# Interface variants of a minibinder against a glycosyl hydrolase sugar binding domain

Target, a glycosyl hydrolases family 2 sugar binding domain-containing protein from Planctomycetales: MHTIRLRGPWQYTPLAHTYWTSDGQSLETDTDVPPPGRLKLPADWSSELGAEFRGKVLFQRTFHRPTGLHENDVVQVQIDSVDALGTVYVNNNTVGEIPLGQSNLSFEIQQHLEATNLLEILVDLPAIDDSSAPLPRPNRAPDQAGGITGEVQLNIIES

Starting minibinder, 64 residues: NSEAEERMREGEPAARAVLRRFARQAEAASRQGLLKSPENRRKMERLLERYLRIADRILAQARQ

The site comprised a strand surface, including target L15, L58, Y89 and E120, and an acidic stretch from target E28 through D30 and D32 that led into a proline-rich loop. Binder helix 1 lay across the strands and reached target N92, while helix 2 followed the acidic stretch to target P36.

All structures and outcomes were computed from models of the binding interface, and none was measured. Each trial was compared with the parent sequence, meaning the best design up to that point. Residues belong to the binder unless marked as the target's.

## The strand surface and the proline-rich loop

In trial 1, V18Y, R20H and R24K were predicted to weaken binding greatly. V18 had rested on target L15, both arginines had hydrogen-bonded to target N92, and R24 had also lain against target Y89. The variant could not be placed reliably, so crowding by the larger tyrosine was only one possible cause.

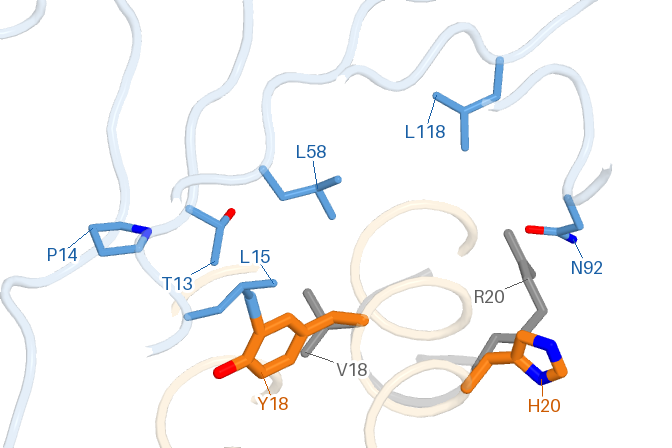
V18Y and R20H near target L15 and N92, with old side chains in gray, new ones in orange and target residues in blue. Throughout, dashed lines are the polar contacts of just the one model drawn; only those that persist from model to model count as bonds in the text.

Trial 2 combined A17N, Q25E and R53N, and predicted binding was reduced. N17 pressed against target L118 and E120, while E25 brought a negative charge close to target E28, probably causing repulsion. N53 lacked the arginine's marginal contact with target D32, and I54 and R57 lost their contacts with target V33.

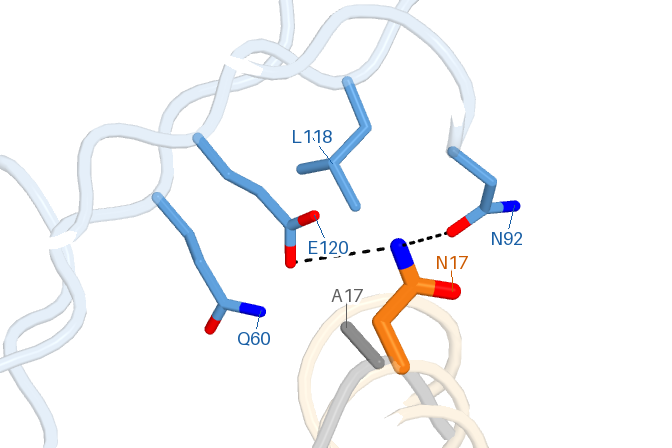
A17N beside target Q60, L118 and E120.

With R57P and Q61E, the trial 3 variant was expected to be a much weaker binder. The original residues had covered target P36 and hydrogen-bonded to the loop backbone. No dependable model of the complex emerged, but proline lacks an amide hydrogen and may have distorted helix 2.

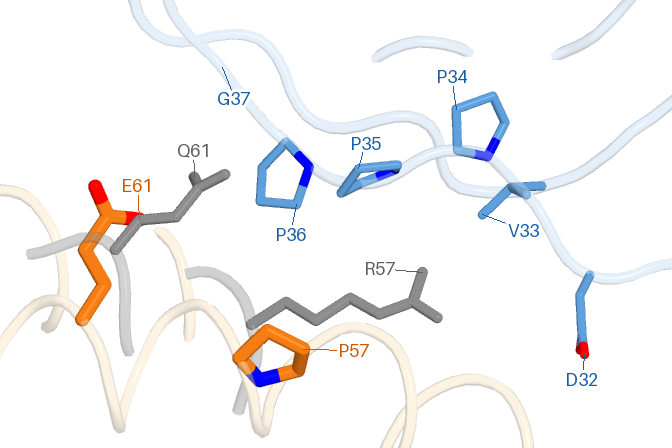
R57P and Q61E along the target loop from D32 to G37.

In trial 4, R21Q and Q61R were predicted to strengthen binding greatly. Q21 kept the contact with target L15 but gave up target L58, Y89 and L122, and R61 moved from target P36 to P35. Elsewhere, R24 gained a salt bridge to target E120 and Q25 a hydrogen bond to target E28, although bridges to target R38 and D30 were lost. The shorter residue at 21 may have let helix 1 settle better, but neither change was tested alone. Both entered the parent sequence.

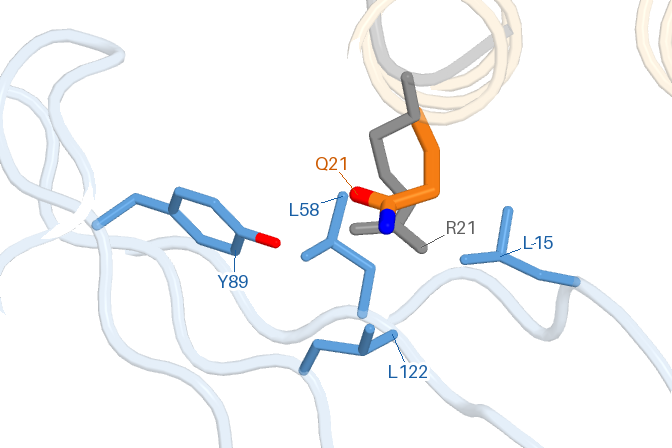
R21Q among target L15, L58, Y89 and L122.

Trial 5 introduced A14Q, A17G and the reversion R61Q, which together improved predicted binding. Whereas A14 had touched target P36, Q14 lay against target Q11 and Q60 and bonded to the latter through its own backbone. G17, like the alanine, only grazed the strands, and Q61 regained its hydrogen bond to the backbone of target P36. New contacts of V18 with target T13 and of Q21 with target Y89 suggested a closer fit, despite the loss of salt bridges to target E120. This variant became the parent sequence.

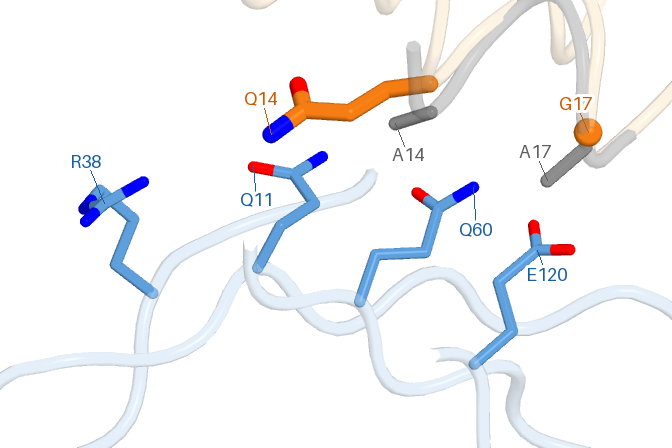
A14Q and A17G near target Q11, Q60 and E120, with the old binder laid onto the new pose.

## Helix 1 on the strands, with neighboring helix 2 positions

Q14Y, Q21W and I54Y, in trial 6, were predicted to be deleterious. Y14 extended to target T62 and L118, and Y54 hydrogen-bonded to the backbone of target V33 and P34. However, W21 lost target L58 and Y89, V18 left target L15, and R50 lost its salt bridge to target E28. The large rings seemed to gain peripheral contacts at the expense of central ones.

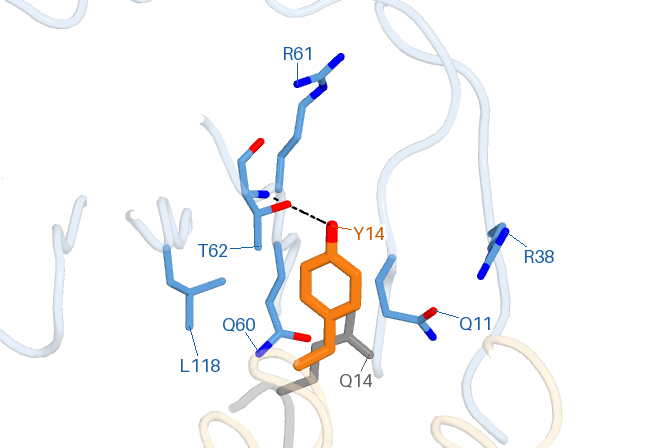
Q14Y beside target Q11, Q60, T62 and L118.

Trial 7 paired G17E with R24M and gave a weaker predicted binder. E17 sat against target L118 and E120, bringing like charges together where glycine had left space. M24 still lay on target Y89 but could not reproduce the arginine's hydrogen bond to the backbone of target N92. Either effect could have contributed.

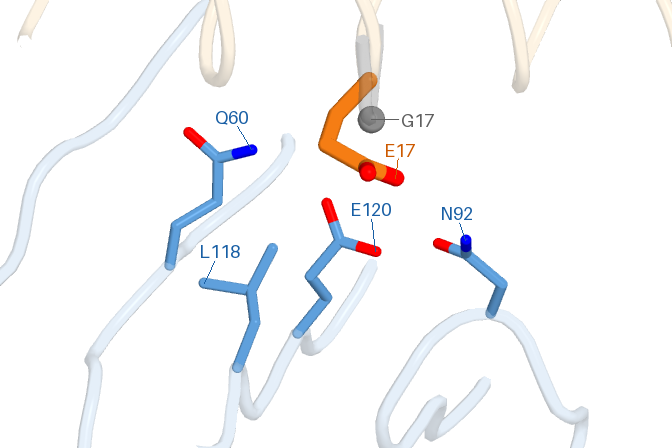
G17E next to target L118 and E120.

For Q21Y and R46N, in trial 8, predicted binding was sharply reduced. Y21 exchanged target L58 and Y89 for target L122 and hydrogen bonds to target E28 and K56. N46 lost the salt bridge to target D30, and R50 and I54 lost contacts with target T29 and V33, respectively. The new bonds apparently did not compensate for a looser helix 2.

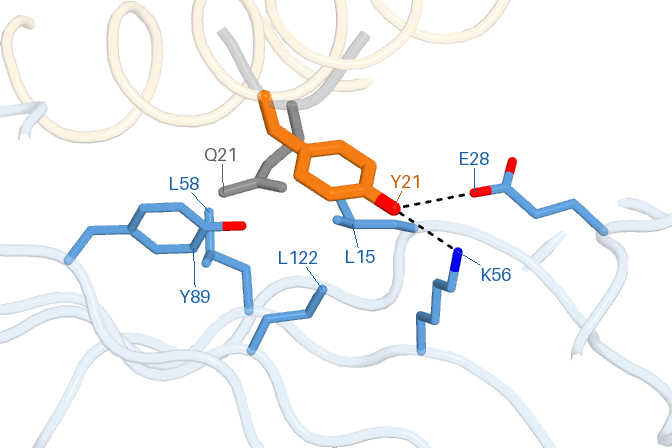
Q21Y among target L15, E28, K56 and L122.

In trial 9, Q14F, R20A and Q21N were predicted to be neutral, and the parent sequence was retained. F14 preserved the backbone hydrogen bond to target Q60 and added contact with target L118. A20 scarcely reached target N92, and N21 kept target L15 but not L58 or Y89. These gains and losses were either minor or offset one another.

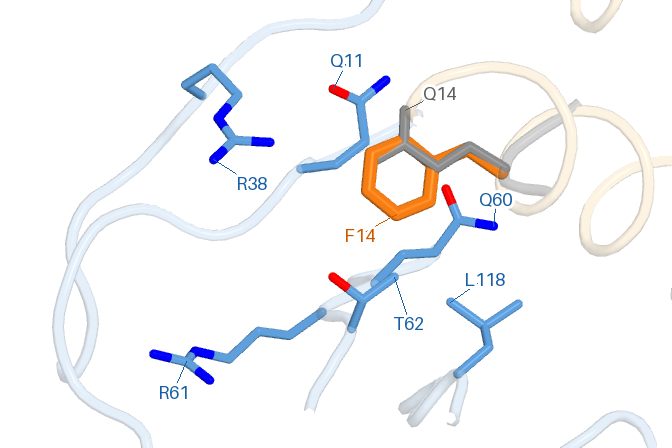
Q14F near target Q11, Q60 and L118.

Q14E and R24Y left predicted binding essentially unchanged in trial 10. E14 made the same contacts as glutamine, consistent with a hydrogen bond that came from the main chain. Y24 stayed on target Y89 without bonding to target N92, suggesting that this bond was dispensable, at least with an aromatic replacement.

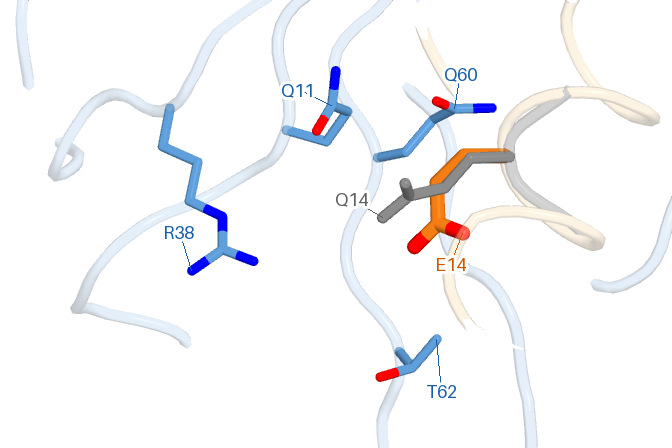
Q14E beside target Q11 and Q60.

Trial 11 combined V18I, Q21H and L47R, with no appreciable effect on predicted binding. I18 covered target T13 and L15 as valine had. H21 left target L15 but hydrogen-bonded to target E120, and R47 formed a salt bridge with target E28, which leucine had hardly reached. The loss of hydrogen bonds from R57 and Q61 to the target loop may have cancelled these gains, and the changes were not kept.

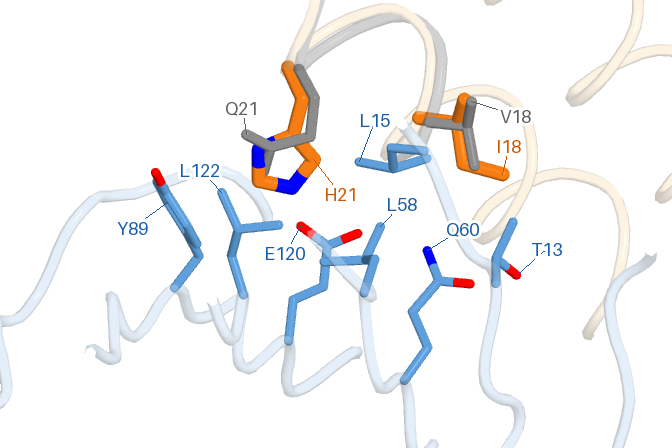
Q21H and V18I over target T13, L15, L58, Y89 and E120.

The trial 12 variant, carrying Q14L, I54M and R57I, was expected to bind about as well as the parent sequence. L14 reproduced the glutamine's contacts, while M54 shifted from target L15 and V33 to target T13, P35 and P36. I57 remained on target P36 without a hydrogen bond to the loop. R50 traded target E28 and T29 for the backbone of target D30 and T31, which may have kept helix 2 anchored.

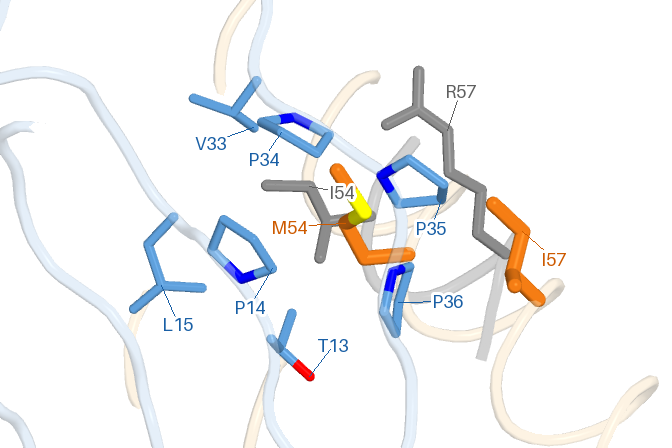
I54M and R57I near target T13, V33, P35 and P36.

In trial 13, R20A and Q21H were predicted to be neutral. H21 retained the glutamine's contacts with target L15, L58 and Y89 and added a hydrogen bond to target E120, while V18 lost target T13. A20 again gave up most of the contact with target N92, suggesting that the arginine contributed little.

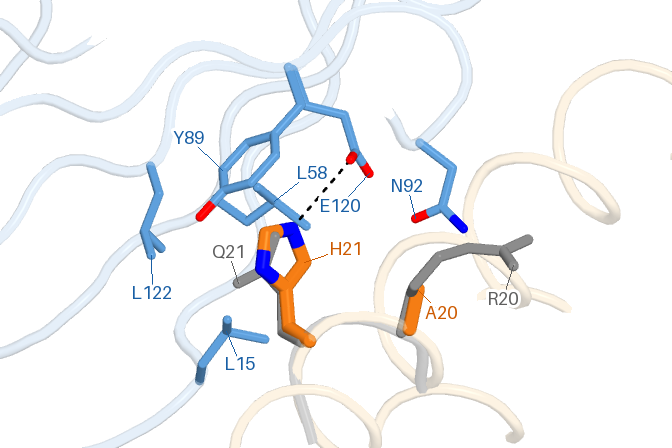
Q21H and R20A near target L58, Y89, N92 and E120.

Trial 14 reversed two charges with R20E and R24D, and predicted binding fell steeply. The arginines had engaged target N92 and Y89, whereas neither acidic residue held a stable contact, and the binder shifted position. Repulsion from an acidic surface that included target E120 was a plausible cause.

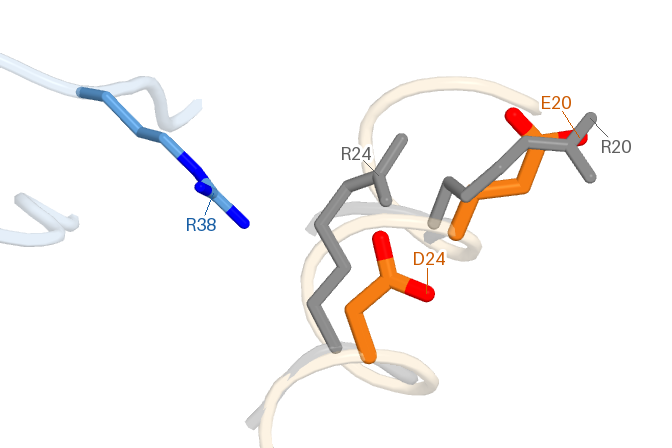
R24D and R20E with target R38, the old binder laid onto the new pose.

## The acidic stretch and the adjoining hydrophobic surface

R20Y, R50L and I54F, in trial 15, were predicted to be strongly deleterious. R50 had formed a salt bridge with target E28 and hydrogen bonds to the backbone of target L15 and T29, none of which leucine could supply. Y20 stayed against target N92, and F54 moved off target L15 toward the loop prolines. Loss of the polar network was a likely contributor, although it was not isolated.

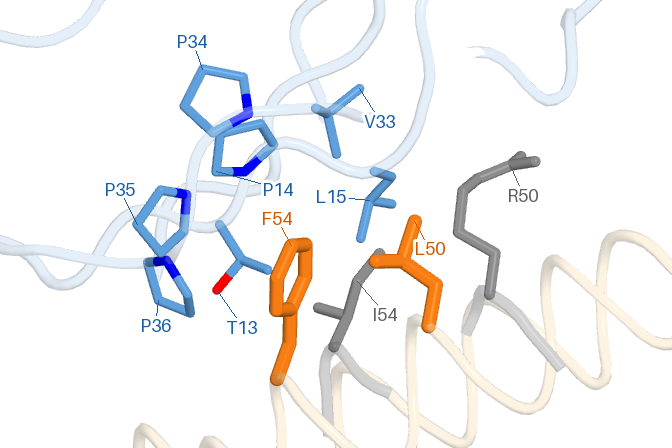
I54F and R50L near target L15, V33, P35 and P36.

Trial 16 introduced V18F, R20Y and R57M, which were predicted to weaken binding. F18 added target L58 to the valine's contacts, Y20 remained on target N92, and M57 kept target P36 but lost the bond to target V33. Q25, R46 and R50 also lost polar interactions with target E28 or D30, possibly because the ring at 18 altered how the helices sat.

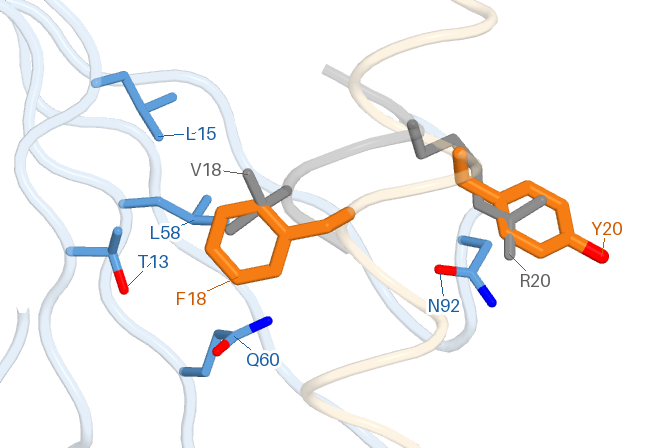
V18F and R20Y with target T13, L15, L58 and N92.

With L47I and R50M, trial 17 yielded a design expected to be a far weaker binder. Its placement was too uncertain for contacts to be assigned. Because L47 had only brushed target E28, removal of the charge and hydrogen bond donors of R50 seemed the likelier cause, in line with trial 15.

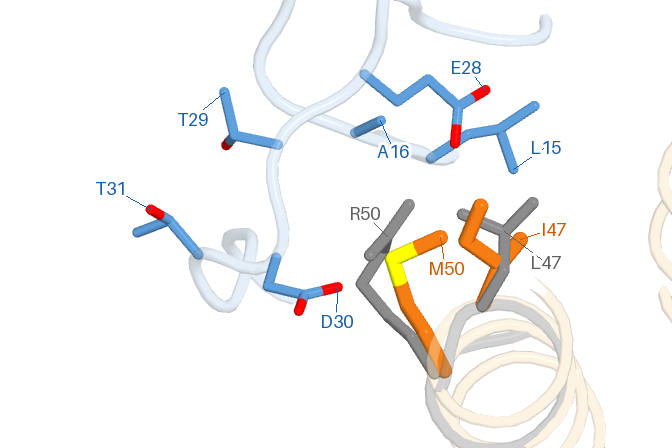
R50M and L47I near target L15, E28 and T29, with the variant laid onto the earlier design's pose.

In trial 18, P13T and L47R improved predicted binding. Binder T13 settled against target L118, which proline had only skimmed, and R47 lay along target E28 and formed a salt bridge with it. The added positive charge suited this acidic region, but L47R had also appeared in the neutral trial 11, so it could not be credited alone. Both changes were carried into the parent sequence.

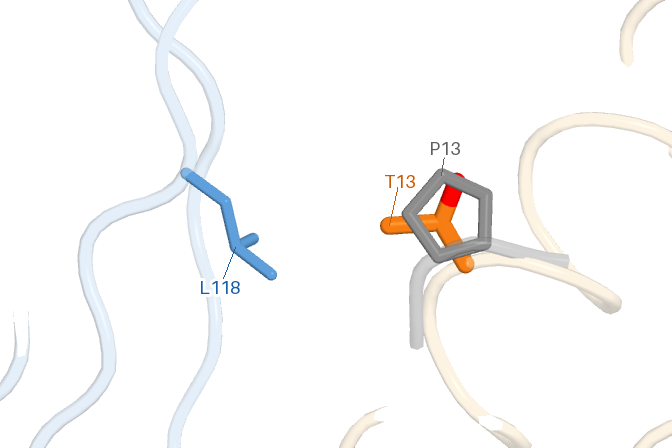
P13T beside target L118.

R46H and R47Y, in trial 19, left predicted binding about the same and were not adopted. The salt bridges from these positions to target D30 and E28 disappeared. Y47, however, lay against both residues and hydrogen-bonded to the backbone of target E28, and R50 gained contact with target A16, which may have compensated.

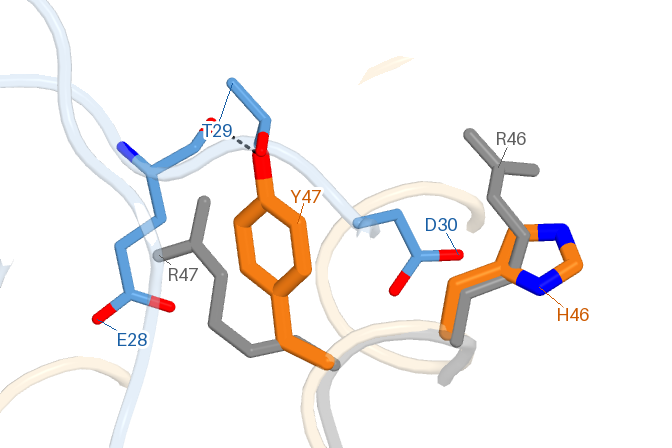
R47Y and R46H along target E28, T29 and D30.

## The interface as a whole

The best design overall came from trial 18: NSEAEERMREGETQARGVLRQFARQAEAASRQGLLKSPENRRKMERRLERYLRIADRILAQARQ

It differed from the start by P13T, A14Q, A17G, R21Q and L47R, and was expected to be a much stronger binder, with a confidently modelled interface.

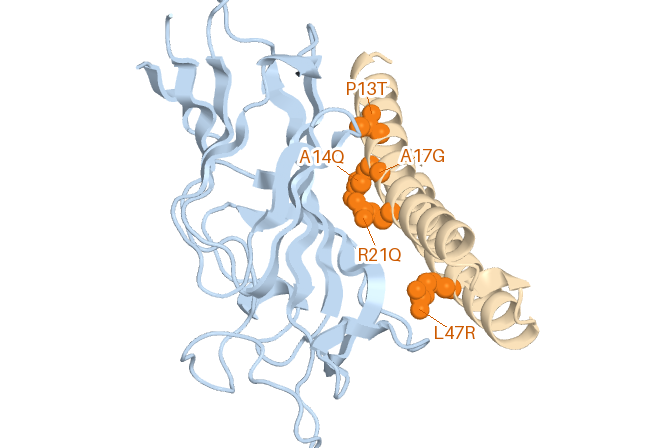
The final complex, with the target in pale blue, the binder in pale orange and side chains that differ from the start as orange spheres.

Because every trial combined changes, preferences at single positions remained inferences. On helix 2, the predictions favored hydrogen bond donors and positive charge facing target E28, D30 and D32. R50 appeared central, since both variants that replaced it fared far worse. R46, R47 and R53 supplied further salt bridges, although histidine at 46 with tyrosine at 47 served about as well. Position 54 suited isoleucine or methionine, while Y51 lay on target L15 and E28, and R57, I58 and Q61 covered target P36.

On helix 1, the predictions favored a compact face against the strands: threonine at 13, glycine at 17, valine or isoleucine at 18, and a medium-sized polar residue such as glutamine, asparagine or histidine at 21. Position 14 accepted varied side chains while its backbone bonded to target Q60. Position 20 tolerated alanine, and position 24 suited arginine or tyrosine against target Y89.

The predictions disfavored combinations that placed acidic residues at 17, 20, 24 or 25, large aromatic rings at 18, 21 or 54, a nonpolar residue at 50, or proline at 57. Overall, they favored modest side chains around target L15 and a basic flank along the acidic stretch.